# Changing a nanobody against a RelE/ParE family toxin

The target was a bacterial RelE/ParE family toxin from a type II toxin-antitoxin system.

Target sequence: MKIRILESAIEDLKRGYEFYEKLSKGLGGYFIDTLFSDIDSLQLYGGIHQRQFGYHRMLSKRFPFAIYYKVHEDTVIVYAILDCRQNPNKIQKRLNF

Starting nanobody, numbered sequentially along the chain: DVQLVESGGGLVQAGGSLRLSCAASGFELLLNPIYWGRQAPGKGREWVSGIRIPSSRPAYASSVKGRFTISRDNAKNTLYLQMNNLKPEDTALYYCARSLYLTSPRDVDDFSHWGQGTQVTVSS

Backbone model:
Amino acid sequence: MKIRILESAIEDLKRGYEFYEKLSKGLGGYFIDTLFSDIDSLQLYGGIHQRQFGYHRMLSKRFPFAIYYKVHEDTVIVYAILDCRQNPNKIQKRLNF
Amino acid sequence: DVQLVESGGGLVQAGGSLRLSCAASGFELLLNPIYWGRQAPGKGREWVSGIRIPSSRPAYASSVKGRFTISRDNAKNTLYLQMNNLKPEDTALYYCARSLYLTSPRDVDDFSHWGQGTQVTVSS
Repeated sequence: MKIRILESAIEDLKRGYEFYEKLSKGLGGYFIDTLFSDIDSLQLYGGIHQRQFGYHRMLSKRFPFAIYYKVHEDTVIVYAILDCRQNPNKIQKRLNF
Repeated sequence: DVQLVESGGGLVQAGGSLRLSCAASGFELLLNPIYWGRQAPGKGREWVSGIRIPSSRPAYASSVKGRFTISRDNAKNTLYLQMNNLKPEDTALYYCARSLYLTSPRDVDDFSHWGQGTQVTVSS
């Protein structure tokens, strides 16, 4: 199963990287490695996660982030990577386009 | 805007070495798969080398393994290809490219952006 990450989700990763790197040197790198490892698992597990707002929602193993994706044919498309602690209405607005 | 600018090509004798550079702008190398490809005269495009995600481990086509070394400098947003023990069959236009997909970097048809390339010519 192929995995595509939309530009908007790449920007989500960039914002997460910057946030954690400001907290501690090297933590941004650890965040990126963890999130890419979570996303890579979708080669095997794409489509098994429960849905929220019309998207499959996978929780990161180590960070309070959720990965929102859809499956089209044999491709996982990652739409957003969002902090679980933010207001659900903000998450819904981000995903309802 | 996404841009990829290759440099470092030239004419070299067989057995020689060249170092190619690819300067990227408009996106972060840390967050985006980017790869080296090449196209020999009258032939299709060939994947040459990339840095795997998530592990950041180098990967190489069998034809160049052991002779070519990929590296990147995230602070300069630049990808490099060190080419040693060059052979006439390495003669090609070398380009860097950004993939549409995290997991299938070896299919040149999956690239979304690529540079104009830099010519490498290896004389016998």

All structures and binding outcomes here were computational predictions, and none was measured.

## Y101D and T103P

The first variant changed two residues in the binder's CDR3. Y101 lay against target K2, I3, R4 and T75, while T103 hydrogen-bonded to the backbone of target I3 and touched Q43. By the score, the pair was far inferior to the starting design, which remained the template. No reliable binding mode emerged. Aspartate removed a broad aromatic surface and proline could not donate a hydrogen bond, so either may have been responsible.

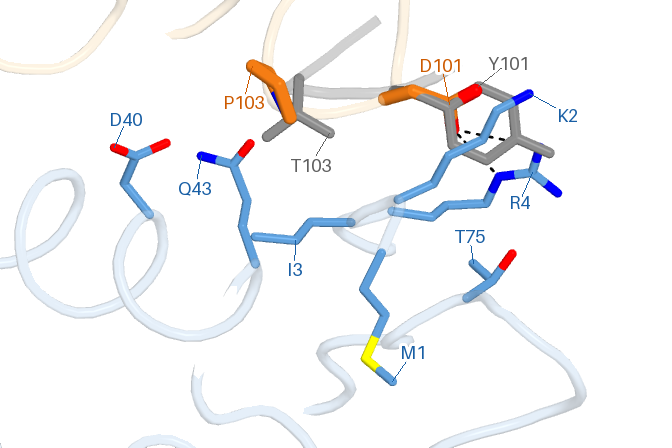
Y101D and T103P near target K2, I3, R4 and Q43, with old side chains gray, new ones orange and target residues blue. Dashes in these pictures mark polar contacts in a single prediction; the text counts only contacts that most of the models share.

## T103R

Binder T103, beside target I3 and Q43, was next replaced alone by arginine. The variant scored about level with the template and was not kept. R103 gave up the I3 hydrogen bond but formed a salt bridge with target D40, suggesting a roughly even trade.

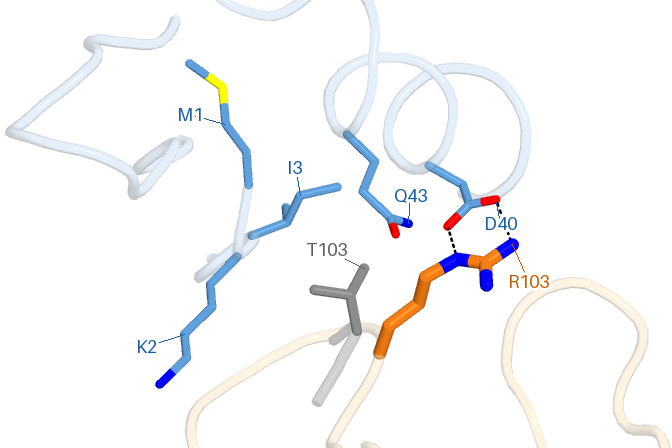
T103R with target I3, D40 and Q43.

## E28L and L102F

In CDR1, E28 formed a salt bridge with target K14. In CDR3, L102 paired its backbone with target I3 and nestled against I3, I5 and F36. Changing both proved superior by the score, and this variant became the template.

L28 rested on target K14, F102 kept the leucine's contacts while reaching target I39 and D40, and binder L100 now met target R4. The ring probably filled the hydrophobic patch between strand and helix more fully, and leucine may have suited the lysine's aliphatic stem, but their contributions could not be separated.

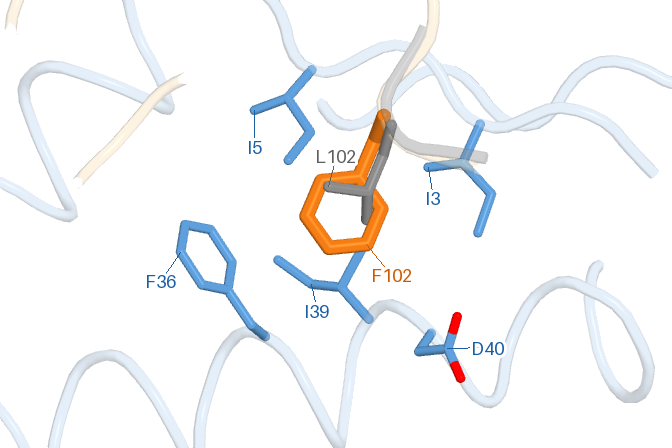
L102F among target I3, I5, F36, I39 and D40.

## L30M and N32L

Both changes fell in CDR1, where L30 leaned on target Y17 and N32 only grazed target I10. The score ranked this variant inferior to the template. M30 stayed on Y17 and L32 settled against I10, but binder L100 left target R4 and binder T103 lost its hydrogen bond. Closer packing in CDR1 may have come at the expense of CDR3.

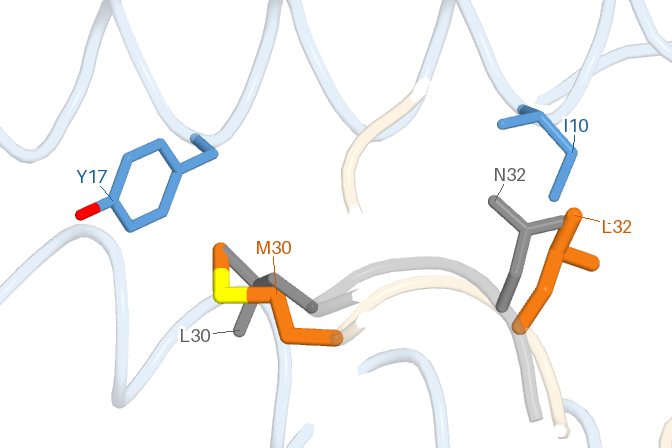
L30M and N32L beside target Y17 and I10.

## L30M and T103R

Here the change at binder L30, on target Y17, was combined with arginine in place of T103, which contacted target I3 and Q43. The score was essentially unchanged, and the template stood. M30 retained Y17, while R103 made a salt bridge to target D40 and a hydrogen bond to Q43. Since T103R had been neutral alone, methionine also appeared to make little difference.

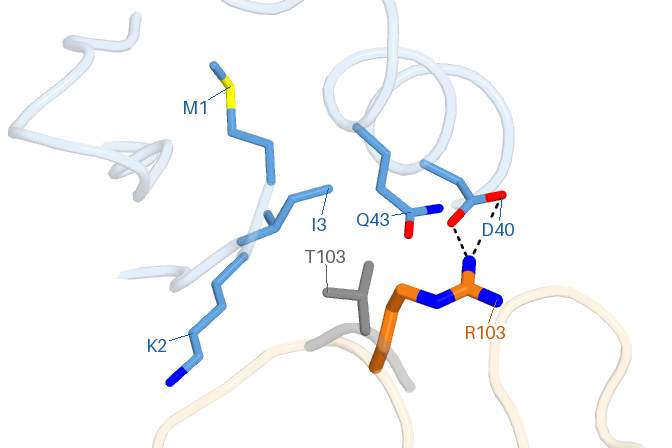
T103R alongside target D40, Q43 and I3.

## L31F and P54I

Binder L31 sat among target I10, K14 and I32, and P54 in CDR2 lay along the target helix at F36, S37 and D40. Enlarging both gave a variant that was inferior by the score. F31 additionally reached target Y17, whereas I54 lost S37. The ring may have been too bulky, or the loop may have needed proline's compact rigidity.

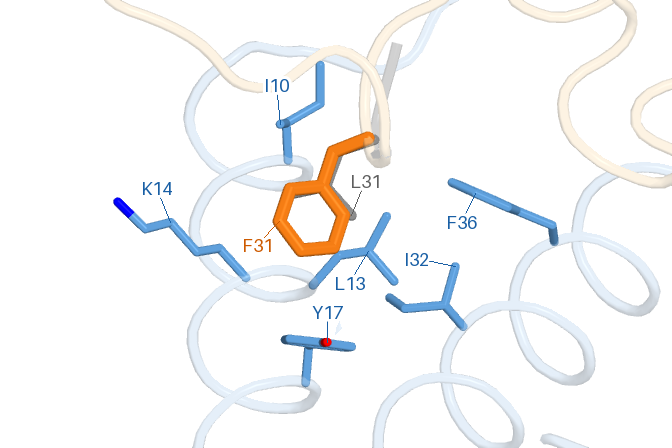
L31F amid target I10, K14, Y17 and I32.

## L31E and F102V

This variant put a carboxylate at binder L31, which faced target I10, K14 and I32, and shortened F102, which spanned target I3, I5, F36, I39 and D40. It came out far inferior by the score and could not be placed on the target with confidence. Burying a charge between isoleucines would be costly even with K14 nearby, and valine probably left the other hydrophobic patch underfilled.

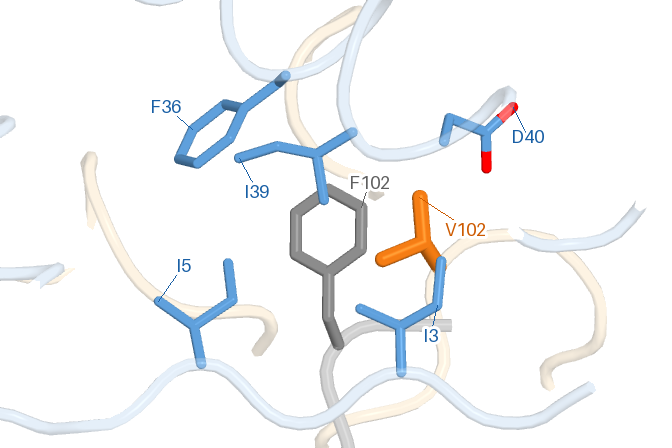
F102V, laid onto the earlier design's pose, with target I3, I5, F36 and I39.

## L31K and Y101Q

Lysine replaced binder L31 at target I10, K14 and I32, and glutamine replaced Y101, which in this template covered target K2 and R4. The result was again far inferior by the score, with no dependable model of the complex. A positive charge in a greasy site beside K14 was a plausible cause, as was losing the tyrosine ring.

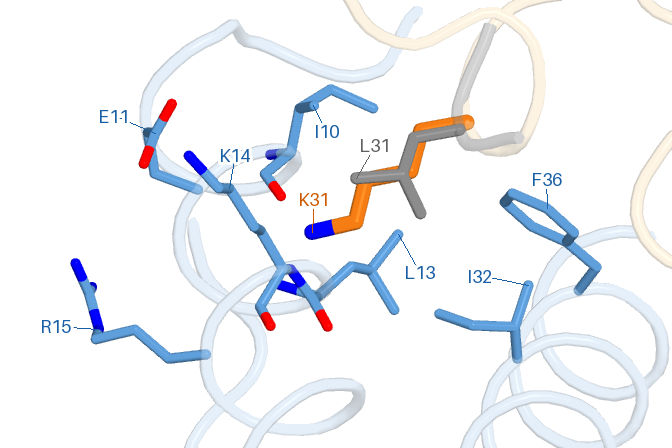
L31K, superimposed on the earlier design's pose, near target I10, K14 and I32.

## F102L and T103D

Binder F102, which bridged the target's I3 strand and F36 helix, reverted to leucine, and T103, hydrogen-bonded to I3, became aspartate. By the score this was an inferior combination. L102 preserved the backbone pairing but no longer reached target I39 or D40. D103 lost the I3 bond and scarcely met target Q43, and binder L100 came off target R4. Reduced packing and repulsion between D103 and target D40 could both have contributed.

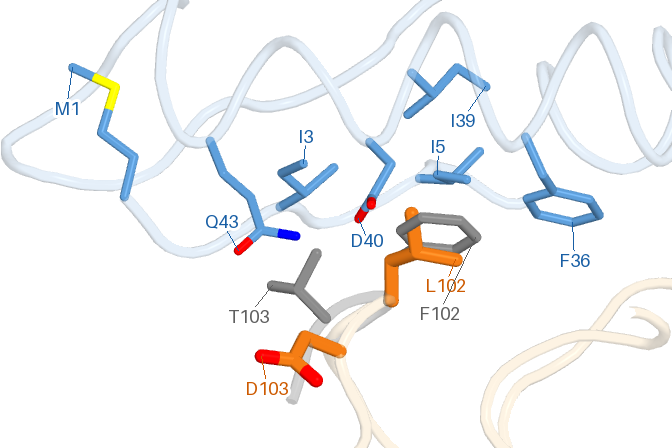
F102L and T103D with target I3, F36, I39, D40 and Q43.

## R98Y and T103N

In CDR3, R98 was salt-bridged to target E7, and T103 engaged target I3 and Q43. With tyrosine and asparagine in their places, the design was inferior by the score. Y98 found no lasting partner, although N103 hydrogen-bonded to target Q43 and to the backbones of M1 and I3. The extra bonds apparently did not make up for the lost salt bridge, though neither change was tested alone.

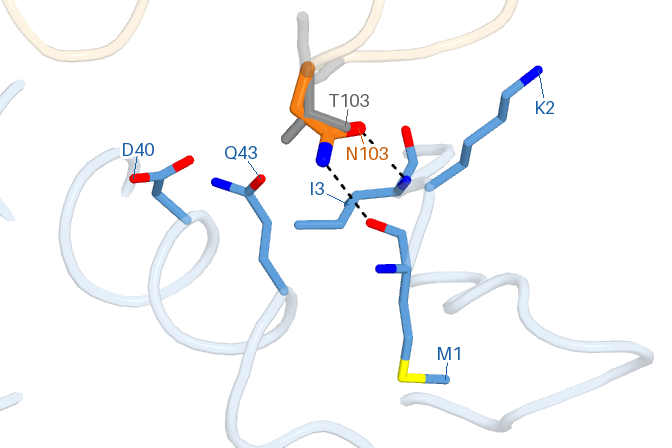
T103N next to target M1, K2, I3 and Q43.

## L30M and I53Q

Binder L30, against target Y17, was changed together with I53, which touched target F36 from CDR2. The score judged the pair superior, making it the new template. M30 and Q53 kept the same partners, and binder T103 actually lost its hydrogen bond to target I3, so the contacts did not explain the gain. L30M had shown no benefit in earlier pairings, which hinted at a role for glutamine without isolating it.

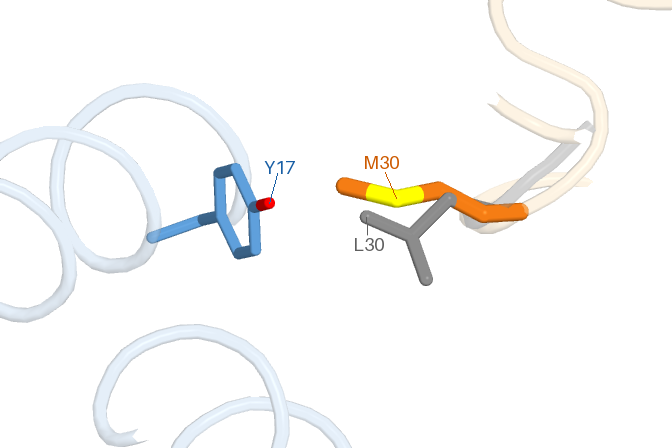
L30M against target Y17.

## L28H and P54D

Histidine replaced binder L28 on target K14, and aspartate replaced P54 on target F36, S37 and D40. This variant was far inferior to the template by the score. H28 still met K14, but D54 lost all three helix contacts and merely brushed target D33, while binder Y101 lost contact with target I3. A carboxylate was probably unwelcome on a helix already bearing D33 and D40, though histidine may have added to the cost.

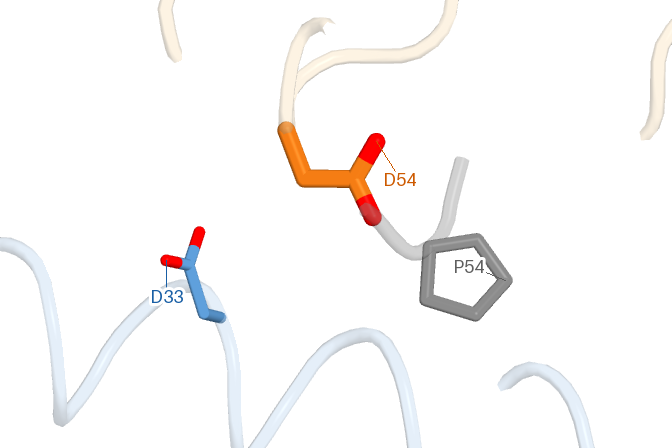
P54D near target D33, with the old binder laid onto the new pose.

## P54K

The same binder proline, seated on target F36, S37 and D40, was then changed alone to lysine. The outcome was inferior by the score. K54 made only glancing contact with target G29 and D33, although binder T103 regained its hydrogen bond. Even a charge complementary to this acidic helix did not help, which suggested that proline's shape and backbone restraint were what mattered.

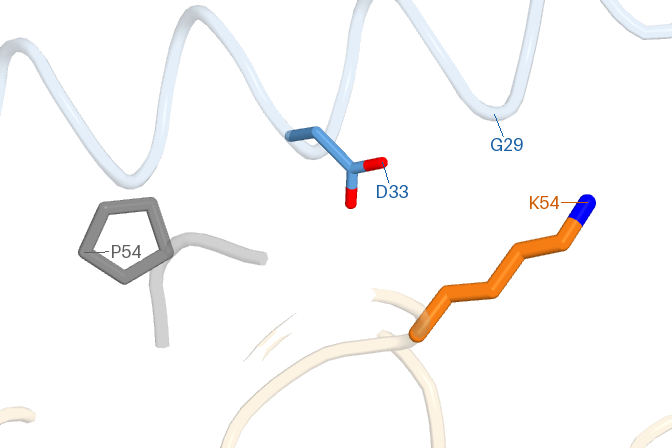
P54K near target G29 and D33, with the old binder superimposed on the new pose.

## R52N and T103R

R52 in CDR2 had no persistent contact with the target, while binder T103 rested against target I3 and Q43. Changing the two left the design inferior by the score. N52 also stayed clear of the target, and R103 again paired with target D40, but binder P54 lost its contact with D40. Because T103R had been tolerated on earlier templates, R52 may have been supporting CDR2 indirectly, or this template may have accommodated R103 less well.

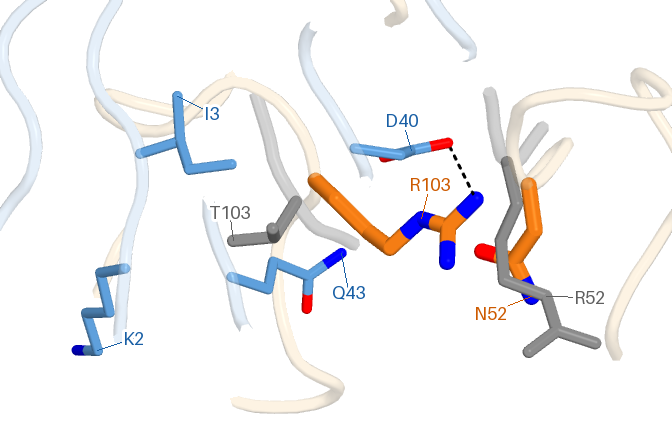
T103R and R52N, shown with target I3, D40 and Q43.

## N32L

Binder N32, which only just reached target I10, became leucine with no accompanying change. By the score, the variant was inferior. L32 pressed against I10 and binder L100 gained a backbone hydrogen bond with target I5, but binder L28, P54 and Y101 lost target K14, D40 and I3, respectively. As in the earlier N32L variant, a local gain seemed to unsettle the fit elsewhere.

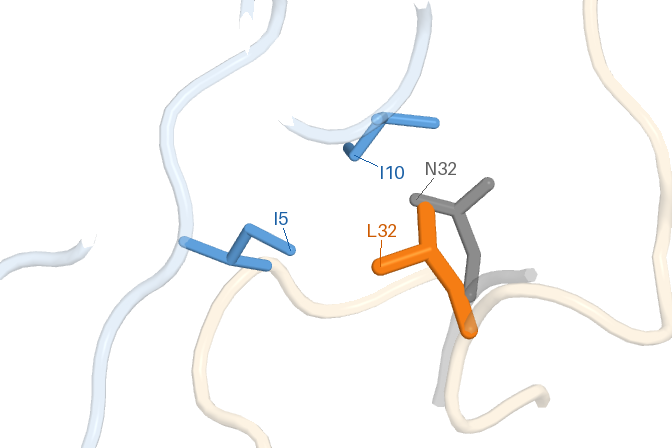
N32L beside target I5 and I10.

## R106E

This change reversed the charge of R106, a CDR3 residue with no stable target contact. It was superior by the score and was carried forward. E106 had no steady partner on the target either, but binder T103 recovered its hydrogen bond to target I3. Direct contacts offered no explanation; a shift in the loop, or longer-range attraction to target K2 and R4, was possible.

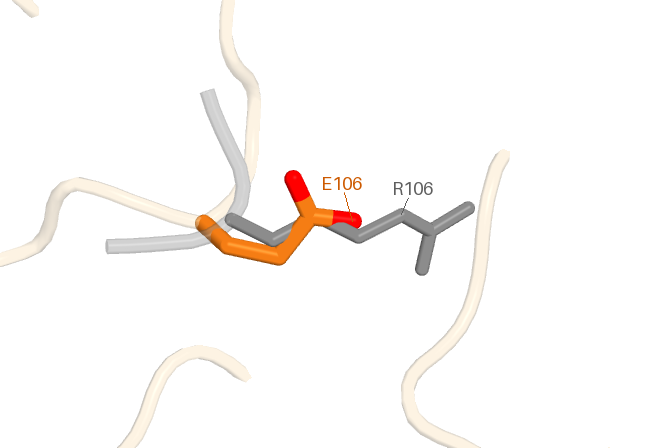
R106E, with no target residue close enough to be drawn.

## The design with E28L, L30M, I53Q, L102F and R106E

The best design carried these five changes. It was far superior to the start by the score, and its interface was predicted with moderate confidence.

Final sequence: DVQLVESGGGLVQAGGSLRLSCAASGFLLMLNPIYWGRQAPGKGREWVSGIRQPSSRPAYASSVKGRFTISRDNAKNTLYLQMNNLKPEDTALYYCARSLYFTSPEDVDDFSHWGQGTQVTVSS

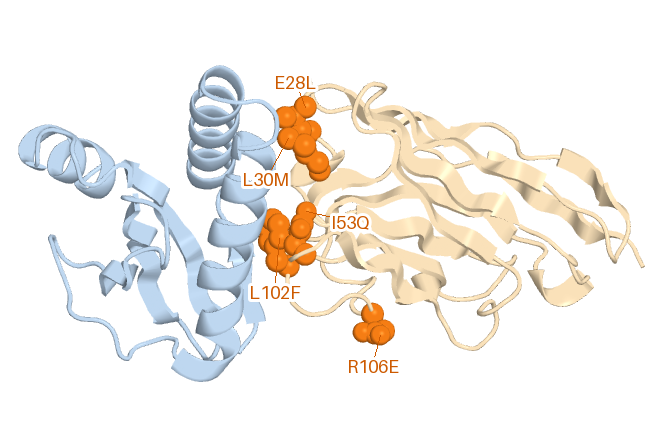
The whole final complex, with the target pale blue, the binder pale orange and side chains that differ from the start as orange spheres.

The predictions favored a CDR3 that paired its backbone with target I3 and placed a large hydrophobic residue at 102, where phenylalanine finally lay against target I5, I10 and F36. Around it, the best design kept aromatic Y101 over target K2, R4 and T75, and salt bridges from R98 to target E7 and from D110, which was never varied, to target K2. Binder position 103 accepted threonine or, on earlier templates, arginine, and glutamate was preferred to arginine at 106.

Along the target's helices, the predictions favored aliphatic side chains at binder 28, 30 and 31, covering target K14, Y17, I10 and I32, with binder Q53 and a compact P54 against target F36. The clearest things to avoid were leucine at binder 32 and lysine at 54, each tested alone. Paired changes also argued against charging position 31, shrinking 102, removing the ring at 101, giving up R98 or otherwise replacing P54. Added contacts were no guarantee of stronger predicted binding, especially when existing ones were lost in exchange.